The target is a YdhG-like domain-containing protein.

Target sequence: MAESDRVIAERLHAMIKENVPELAPKTWYGMPAYAKDGRVVCFFQPADKFKARYPTLGFNDPANLDEGNMWPTSCALTKLTAADEAKIVELVKKAVS

Starting binder sequence: GLFILRFSKEDIEFLKKVREDLLNGRFSSMEAIHRALHRFFSERHGITKEDDFDKFFNFIAEKAGGSVSDMIQYMIDNNIEFEVQ

All structures and binding effects here are computed, not measured.

## Trial 1: Positions 35 and 58

The binder's edits are arginine 35 to methionine and asparagine 58 to tryptophan. Arg35, in helix 2, forms a salt bridge with target Asp61. Asn58, in helix 3, hydrogen-bonds to the target backbone at Thr27, Tyr29 and Gly30.

The predicted effect on binding is strongly negative, and no reliable complex emerges. Methionine has no charge, and tryptophan cannot reproduce an amide's hydrogen bonds, so either edit could be responsible.

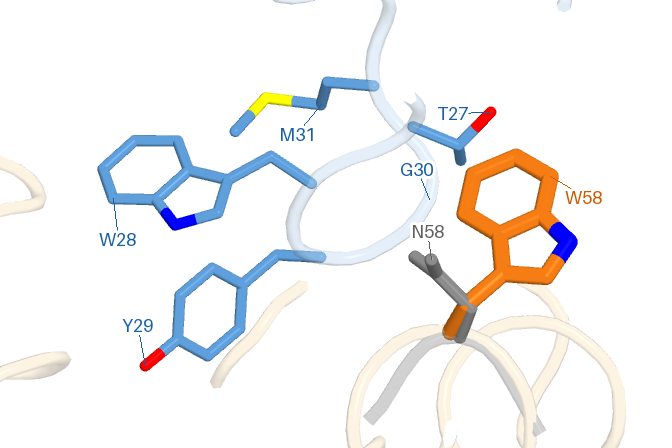
Asparagine 58 to tryptophan, overlaid on the earlier pose near target Thr27 to Met31, with the old side chain gray, the new orange and the target blue. Here and below, any dashes link polar atoms that lie close in one sampled model; the description keeps to bonds found in a majority of the models.

## Trial 2: Positions 37 and 57

The edits are leucine 37 to tyrosine and phenylalanine 57 to tyrosine. Both original side chains lie against target Tyr29.

Set against the current lead, still the starting design, the variant has far inferior predicted binding. Its placement is uncertain, but added bulk and hydroxyl groups may crowd the nonpolar pocket around Tyr29.

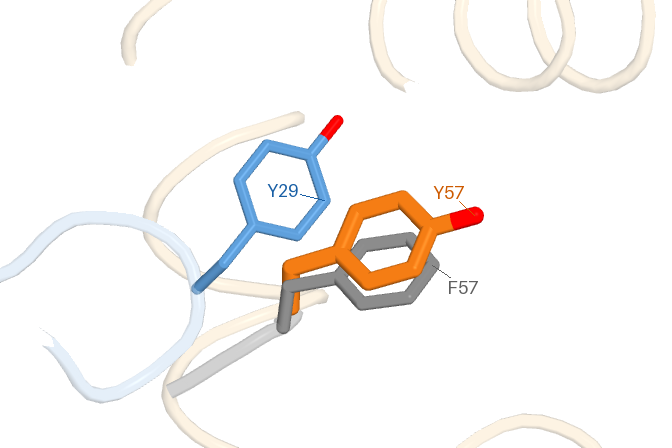
Phenylalanine 57 to tyrosine beside target Tyr29.

## Trial 3: Positions 58 and 66

Here we change asparagine 58 to serine and glycine 66 to aspartate. Asn58 binds the target backbone, while Gly66, in a loop, grazes target Lys49.

For predicted binding, the pair is very harmful, leaving no dependable pose. Serine is probably too short to replace the amide, and aspartate may restrict a loop that needs glycine's flexibility.

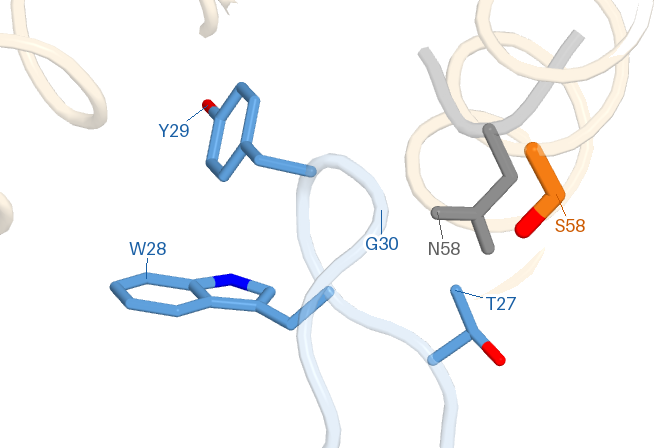
Asparagine 58 to serine near target Thr27 to Gly30.

## Trial 4: Positions 31, 58 and 71

The edits are glutamate 31 to threonine, asparagine 58 to glycine and methionine 71 to tryptophan. Glu31 pairs with target Arg39 and contacts target Asn60 and Asp61. Asn58 holds the target backbone, and Met71, in helix 4, touches target Tyr29.

The predicted affinity trails that of the current lead by a wide margin. With no trustworthy structure, we cannot separate the loss of charge, the loss of the amide and the added bulk.

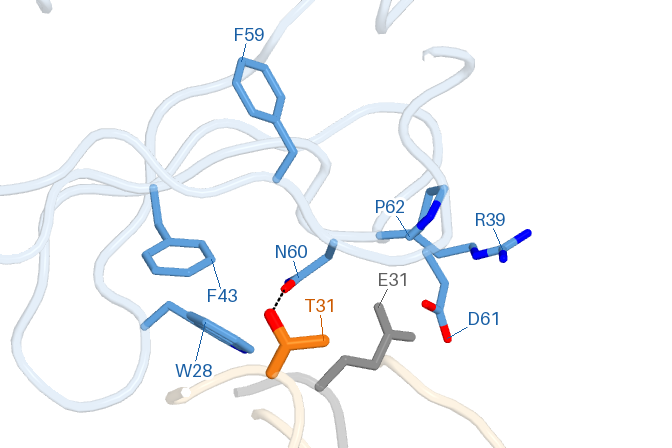
Glutamate 31 to threonine near target Arg39, Asn60, Asp61 and Pro62.

## Trial 5: Positions 50 and 71

We change glutamate 50 to threonine and methionine 71 to tryptophan. Glu50 only brushes target Lys26 and Gly38, whereas Met71 rests against target Tyr29.

The variant's modelled grip loosens greatly, and its position is unresolved. Since Glu50 is peripheral, the likelier cause is a rigid indole where a flexible methionine had fitted.

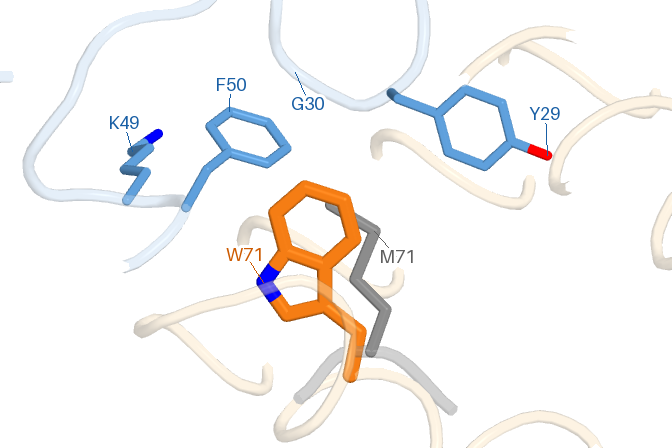
Methionine 71 to tryptophan near target Tyr29, Gly30, Lys49 and Phe50.

## Trial 6: Positions 30 and 53

The edits are methionine 30 to leucine and phenylalanine 53 to alanine. Met30 sits on a hydrophobic patch formed by target Trp28, Tyr29, Met31 and Phe43. Phe53 touches target Tyr29.

Predicted affinity goes down. Leu30 retains only Trp28 and Phe43, Ala53 makes no lasting contact, and binder Val68 also leaves Tyr29. Thinner packing around that tyrosine is a plausible cause.

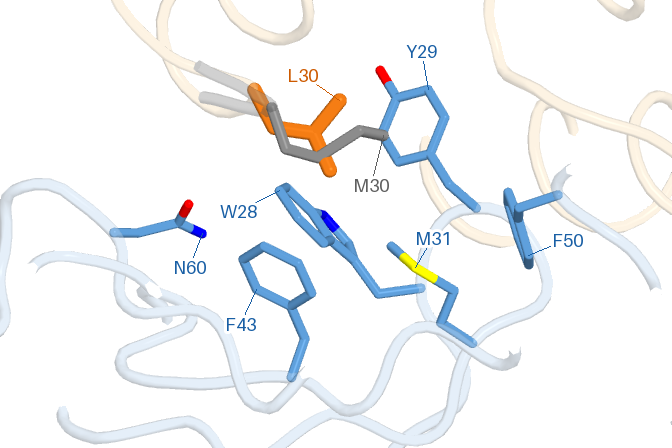
Methionine 30 to leucine near target Trp28, Tyr29, Met31 and Phe43.

## Trial 7: Positions 30, 35 and 58

We change methionine 30 to threonine, arginine 35 to asparagine and asparagine 58 to threonine. The original residues engage the target's hydrophobic patch, Asp61 and backbone, respectively.

The computed effect on binding is negative. Thr30 reaches only target Trp28 and Asn60, Asn35 loses the salt bridge, and Thr58 loses the backbone hydrogen bonds. New contacts, including a salt bridge from binder Glu50 to target Lys26, apparently do not compensate.

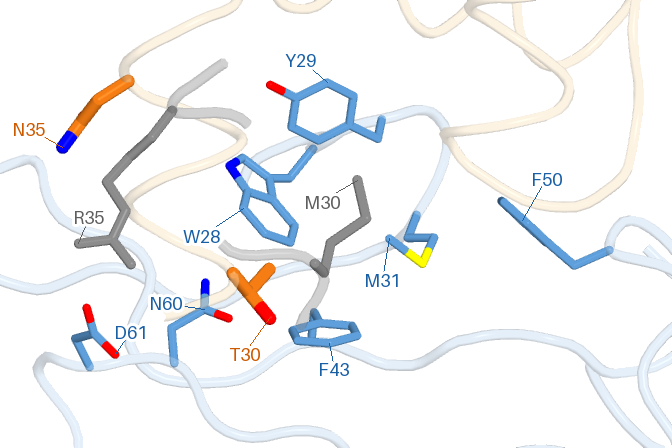
Methionine 30 to threonine and arginine 35 to asparagine near target Trp28, Phe43, Asn60 and Asp61.

## Trial 8: Positions 37 and 61

The edits are leucine 37 to tyrosine and alanine 61 to glutamine. Leu37 contacts target Tyr29, and Ala61 skims target Tyr29, Gly30 and Lys49.

Compared with the current lead, predicted binding is far inferior, with no credible pose. Both edits enlarge side chains near Tyr29, which suggests crowding, as in trial 2.

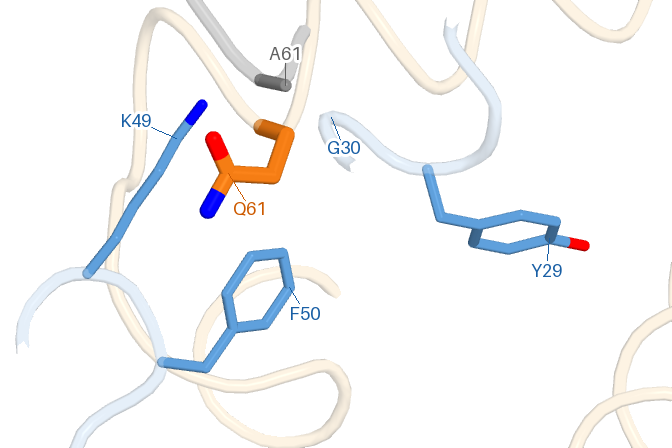
Alanine 61 to glutamine near target Tyr29, Gly30, Lys49 and Phe50.

## Trial 9: Positions 50, 58 and 61

We change glutamate 50 to glutamine, asparagine 58 to aspartate and alanine 61 to valine. Glu50 and Ala61 touch the target lightly, while Asn58 bonds to its backbone.

The combination is very harmful to predicted binding, and the binder cannot be placed reliably. Aspartate has asparagine's shape but cannot donate hydrogen bonds from its charged side chain, which may matter here. Valine could also crowd the site.

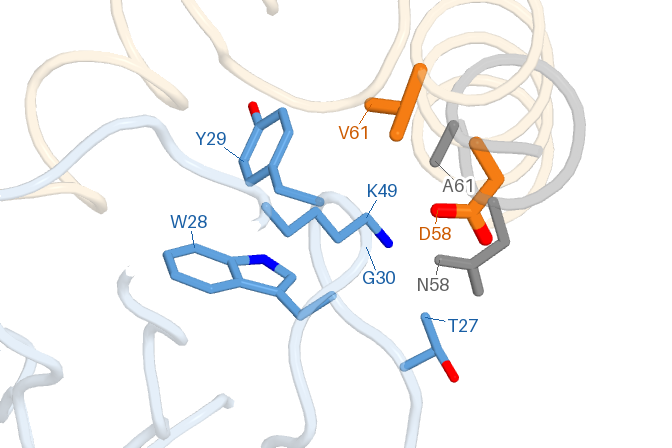
Asparagine 58 to aspartate and alanine 61 to valine near target Thr27 to Gly30 and Lys49.

## Trial 10: Positions 57 and 68

The edits are phenylalanine 57 to methionine and valine 68 to isoleucine. Both original residues border target Tyr29.

The predicted affinity exceeds that of the current lead, and both edits are carried forward. Met57 and Ile68 stay against Tyr29, and Ile68 also reaches target Phe50, although binder Phe53 loses its Tyr29 contact. A flexible chain and one extra carbon may together fit the ring better.

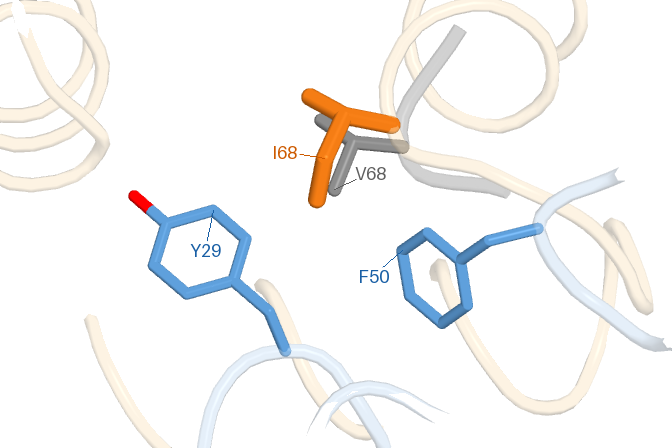
Valine 68 to isoleucine beside target Tyr29 and Phe50.

## Trial 11: Positions 30, 58 and 66

We change methionine 30 to leucine, asparagine 58 to leucine and glycine 66 to glutamate. Met30 touches target Trp28, Tyr29 and Phe43, Asn58 holds the target backbone, and Gly66 grazes target Lys49 and Phe50.

The modelled grip loosens sharply, and no convincing complex forms. Leucine at 58 cannot make side-chain hydrogen bonds, a likely cost, though the other edits may contribute.

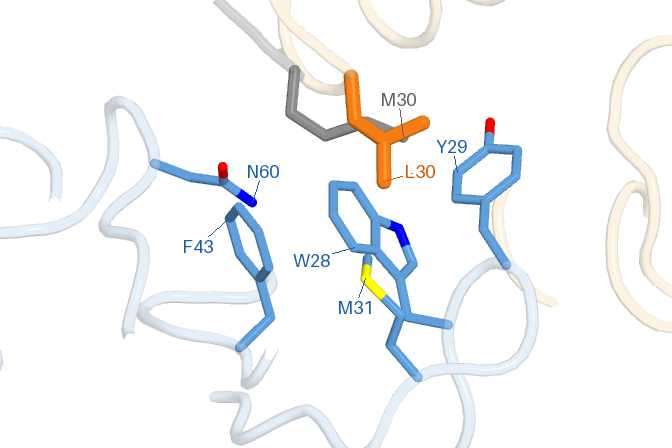
Methionine 30 to leucine near target Trp28, Tyr29, Met31 and Phe43.

## Trial 12: Positions 34 and 57

The edits are histidine 34 to leucine and methionine 57 to isoleucine. His34 lies against target Trp28 and Tyr29 and hydrogen-bonds to the latter. Met57 also contacts Tyr29.

Predicted affinity drops steeply, and the pose is uncertain. Leucine cannot supply histidine's hydrogen bond, and branched isoleucine may fit less readily than methionine.

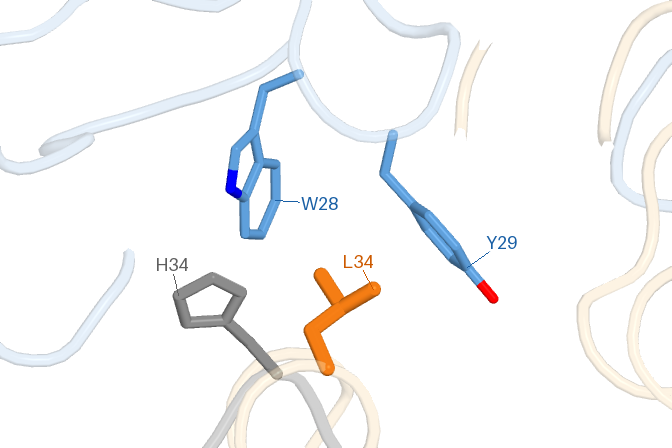
Histidine 34 to leucine beside target Trp28 and Tyr29.

## Trial 13: Positions 54 and 67

We change aspartate 54 to asparagine and serine 67 to proline. Asp54 forms a salt bridge with target Lys26 and a hydrogen bond with target Trp28. Ser67, in the loop before helix 4, touches target Phe50.

The predicted effect on binding is positive, so this variant becomes the current lead. Asn54 trades the old contacts for a hydrogen bond to the backbone of target Thr27, and Pro67 meets target Phe50 and Lys51. Binder Asp70 now pairs with Lys51, and binder Met71 replaces Ile68 against Phe50. Proline may stiffen the loop usefully, but neither edit is tested alone.

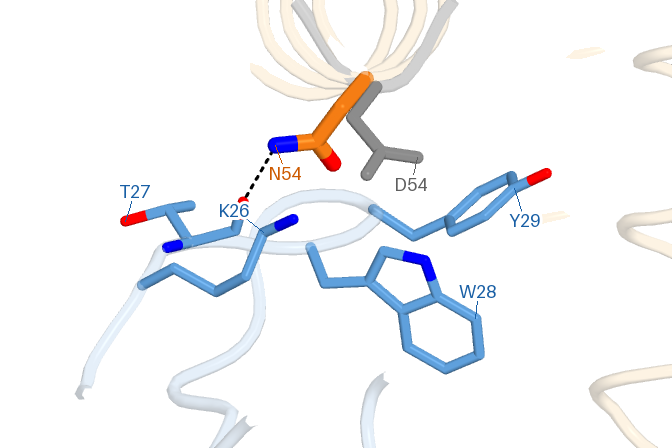
Aspartate 54 to asparagine near target Lys26, Thr27 and Trp28.

## Trial 14: Positions 37 and 67

The edits are leucine 37 to isoleucine and proline 67 to isoleucine. Leu37 now only brushes target Tyr29, while Pro67 rests on target Phe50 and Lys51.

Against the current lead, computed binding is far inferior. Ile37 remains marginal, and Ile67 merely skims the target loop. Binder Glu31 and Asp70 lose their salt bridges, and Met71 leaves target Phe50, suggesting that proline helps position its neighbors.

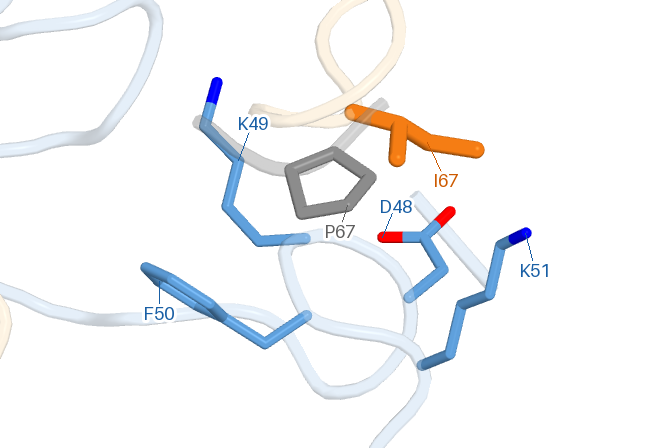
Proline 67 to isoleucine near target Asp48 to Lys51.

## Trial 15: Positions 30, 33 and 55

We change methionine 30 to leucine, isoleucine 33 to methionine and lysine 55 to leucine. Met30 touches target Trp28, Tyr29 and Phe43, and the other two make no persistent target contact.

For predicted binding, the set is beneficial, and all three edits join the current lead. Leu30 keeps Trp28 and Phe43, while Met33 reaches Tyr29, perhaps replacing the contact that leucine gives up. Binder Leu30 and Glu31 gain backbone hydrogen bonds with target Asn60, and binder Ser29 bonds to target Asp61. Leu55 makes no steady contact, so its role is unexplained. Notice that Leu30 also appears in trials 6 and 11: a combined result does not judge each edit.

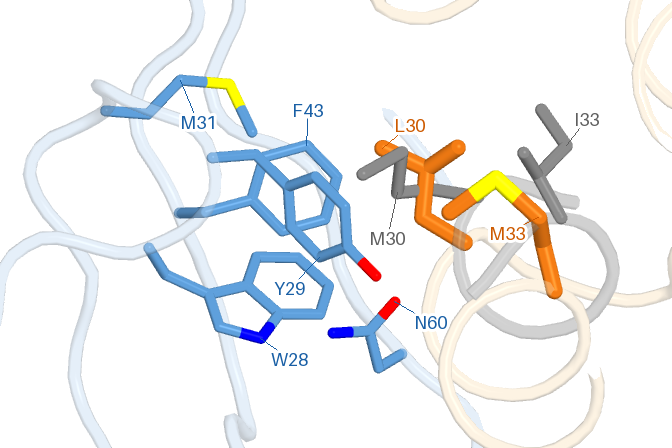
Methionine 30 to leucine and isoleucine 33 to methionine near target Trp28, Tyr29, Phe43 and Asn60.

## Trial 16: Positions 29, 31 and 34

The edits are serine 29 to glutamate, glutamate 31 to glutamine and histidine 34 to phenylalanine. The original residues bond to target Asp61, Arg39 and Tyr29, respectively.

The predicted affinity falls far behind that of the current lead, and the binder shifts. Glu29 loses steady contact, possibly repelled by Asp61. Gln31 bonds to target Asn60 but lacks the salt bridge, and Phe34 touches Tyr29 without a hydrogen bond. These polar links probably help fix the binder's orientation.

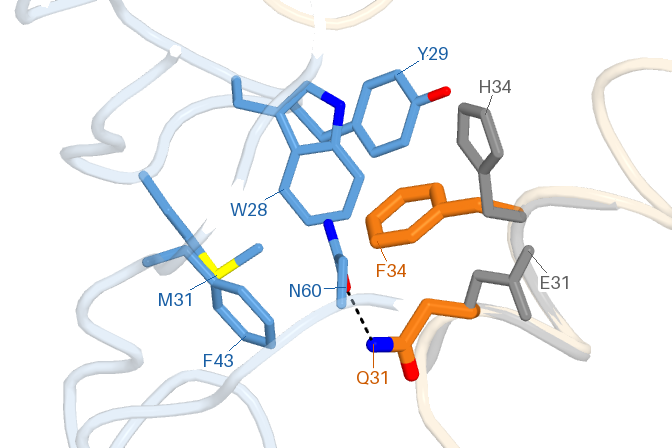
Glutamate 31 to glutamine and histidine 34 to phenylalanine near target Trp28, Tyr29 and Asn60, with the old binder overlaid on the new pose.

## Trial 17: Positions 29 and 54

We change serine 29 to glutamine and asparagine 54 to proline. Ser29 touches target Asn60 and bonds to target Asp61, while Asn54 bonds to the backbone of target Thr27.

The modelled grip loosens greatly. Gln29 makes only glancing contacts, and Pro54 makes no stable ones. Backbone hydrogen bonds from binder Glu31 and Gly66 also disappear. Glutamine may be too long for this spot, and proline may distort helix 3.

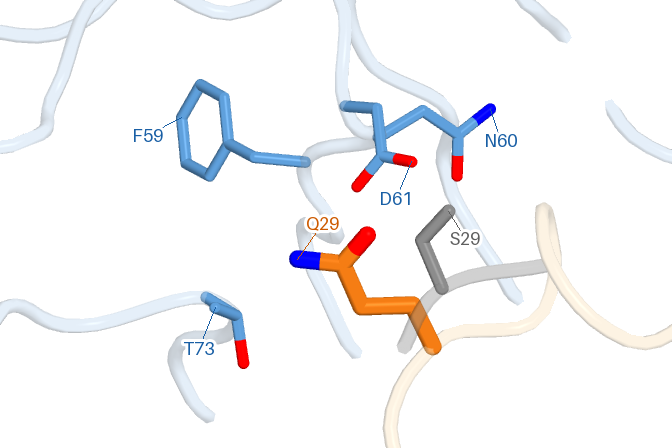
Serine 29 to glutamine near target Phe59, Asn60, Asp61 and Thr73.

## Trial 18: Positions 30 and 58

The edits are leucine 30 to valine and asparagine 58 to leucine. Leu30 contacts target Trp28, Phe43 and Asn60, and Asn58 holds the target backbone.

Predicted affinity is much lower. Val30 retains only Trp28, and Leu58 touches target Thr27 without hydrogen bonding. Valine seems too short, and leucine seems to offer the amide's size without its chemistry.

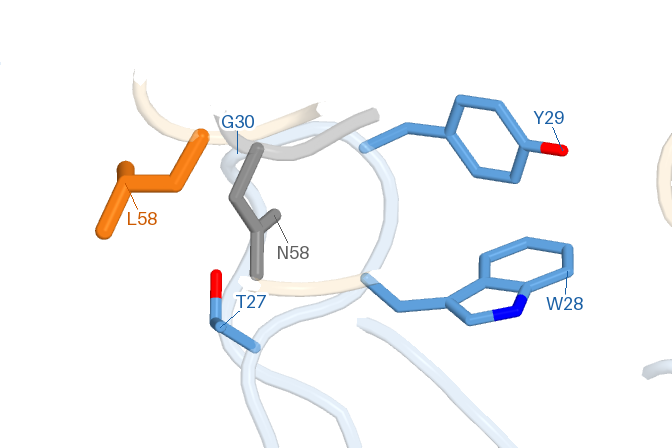
Asparagine 58 to leucine near target Thr27 to Gly30.

## The resulting design

The best design comes from trial 15 and combines the edits of trials 10, 13 and 15. It is predicted to bind far better than the starting design, with a confidently modelled interface.

Final binder sequence: GLFILRFSKEDIEFLKKVREDLLNGRFSSLEAMHRALHRFFSERHGITKEDDFNLFMNFIAEKAGGPISDMIQYMIDNNIEFEVQ

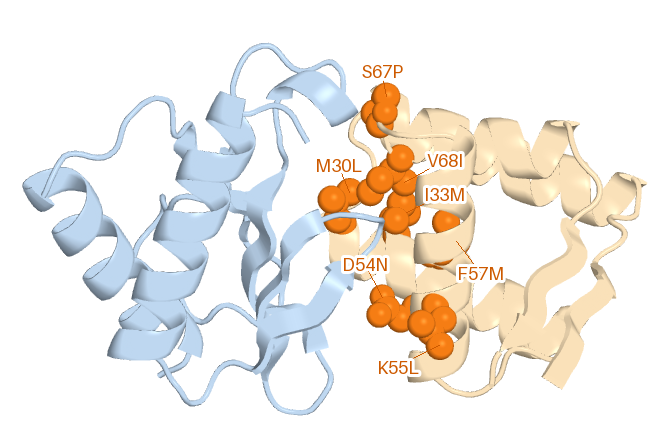
The final complex, with the target pale blue, the binder pale orange and side chains that differ from the start as orange spheres.

## What the target wants

The predictions favor surrounding target Tyr29 with moderately sized nonpolar side chains: binder Met33, Met57, Ile68 and Met71, with His34 adding a hydrogen bond. Binder position 30 suits a hydrophobic residue long enough to reach target Trp28 and Phe43.

They also favor amides facing the target's exposed backbone, at binder Asn54 and especially Asn58. Every variant replacing Asn58 has weaker predicted binding, though each carries other edits too. At one edge, binder Ser29 and Arg35 engage target Asp61, and binder Glu31 pairs with target Arg39. At the other, binder Gly66, Pro67 and Asp70 meet target Lys49 to Lys51.

The predictions argue against new bulky aromatics at binder positions 37, 57 and 71, larger residues at 29, 61 and 66, and proline at 54. They also discourage giving up the polar chemistry of positions 31, 34 and 58 for simple hydrophobic contact.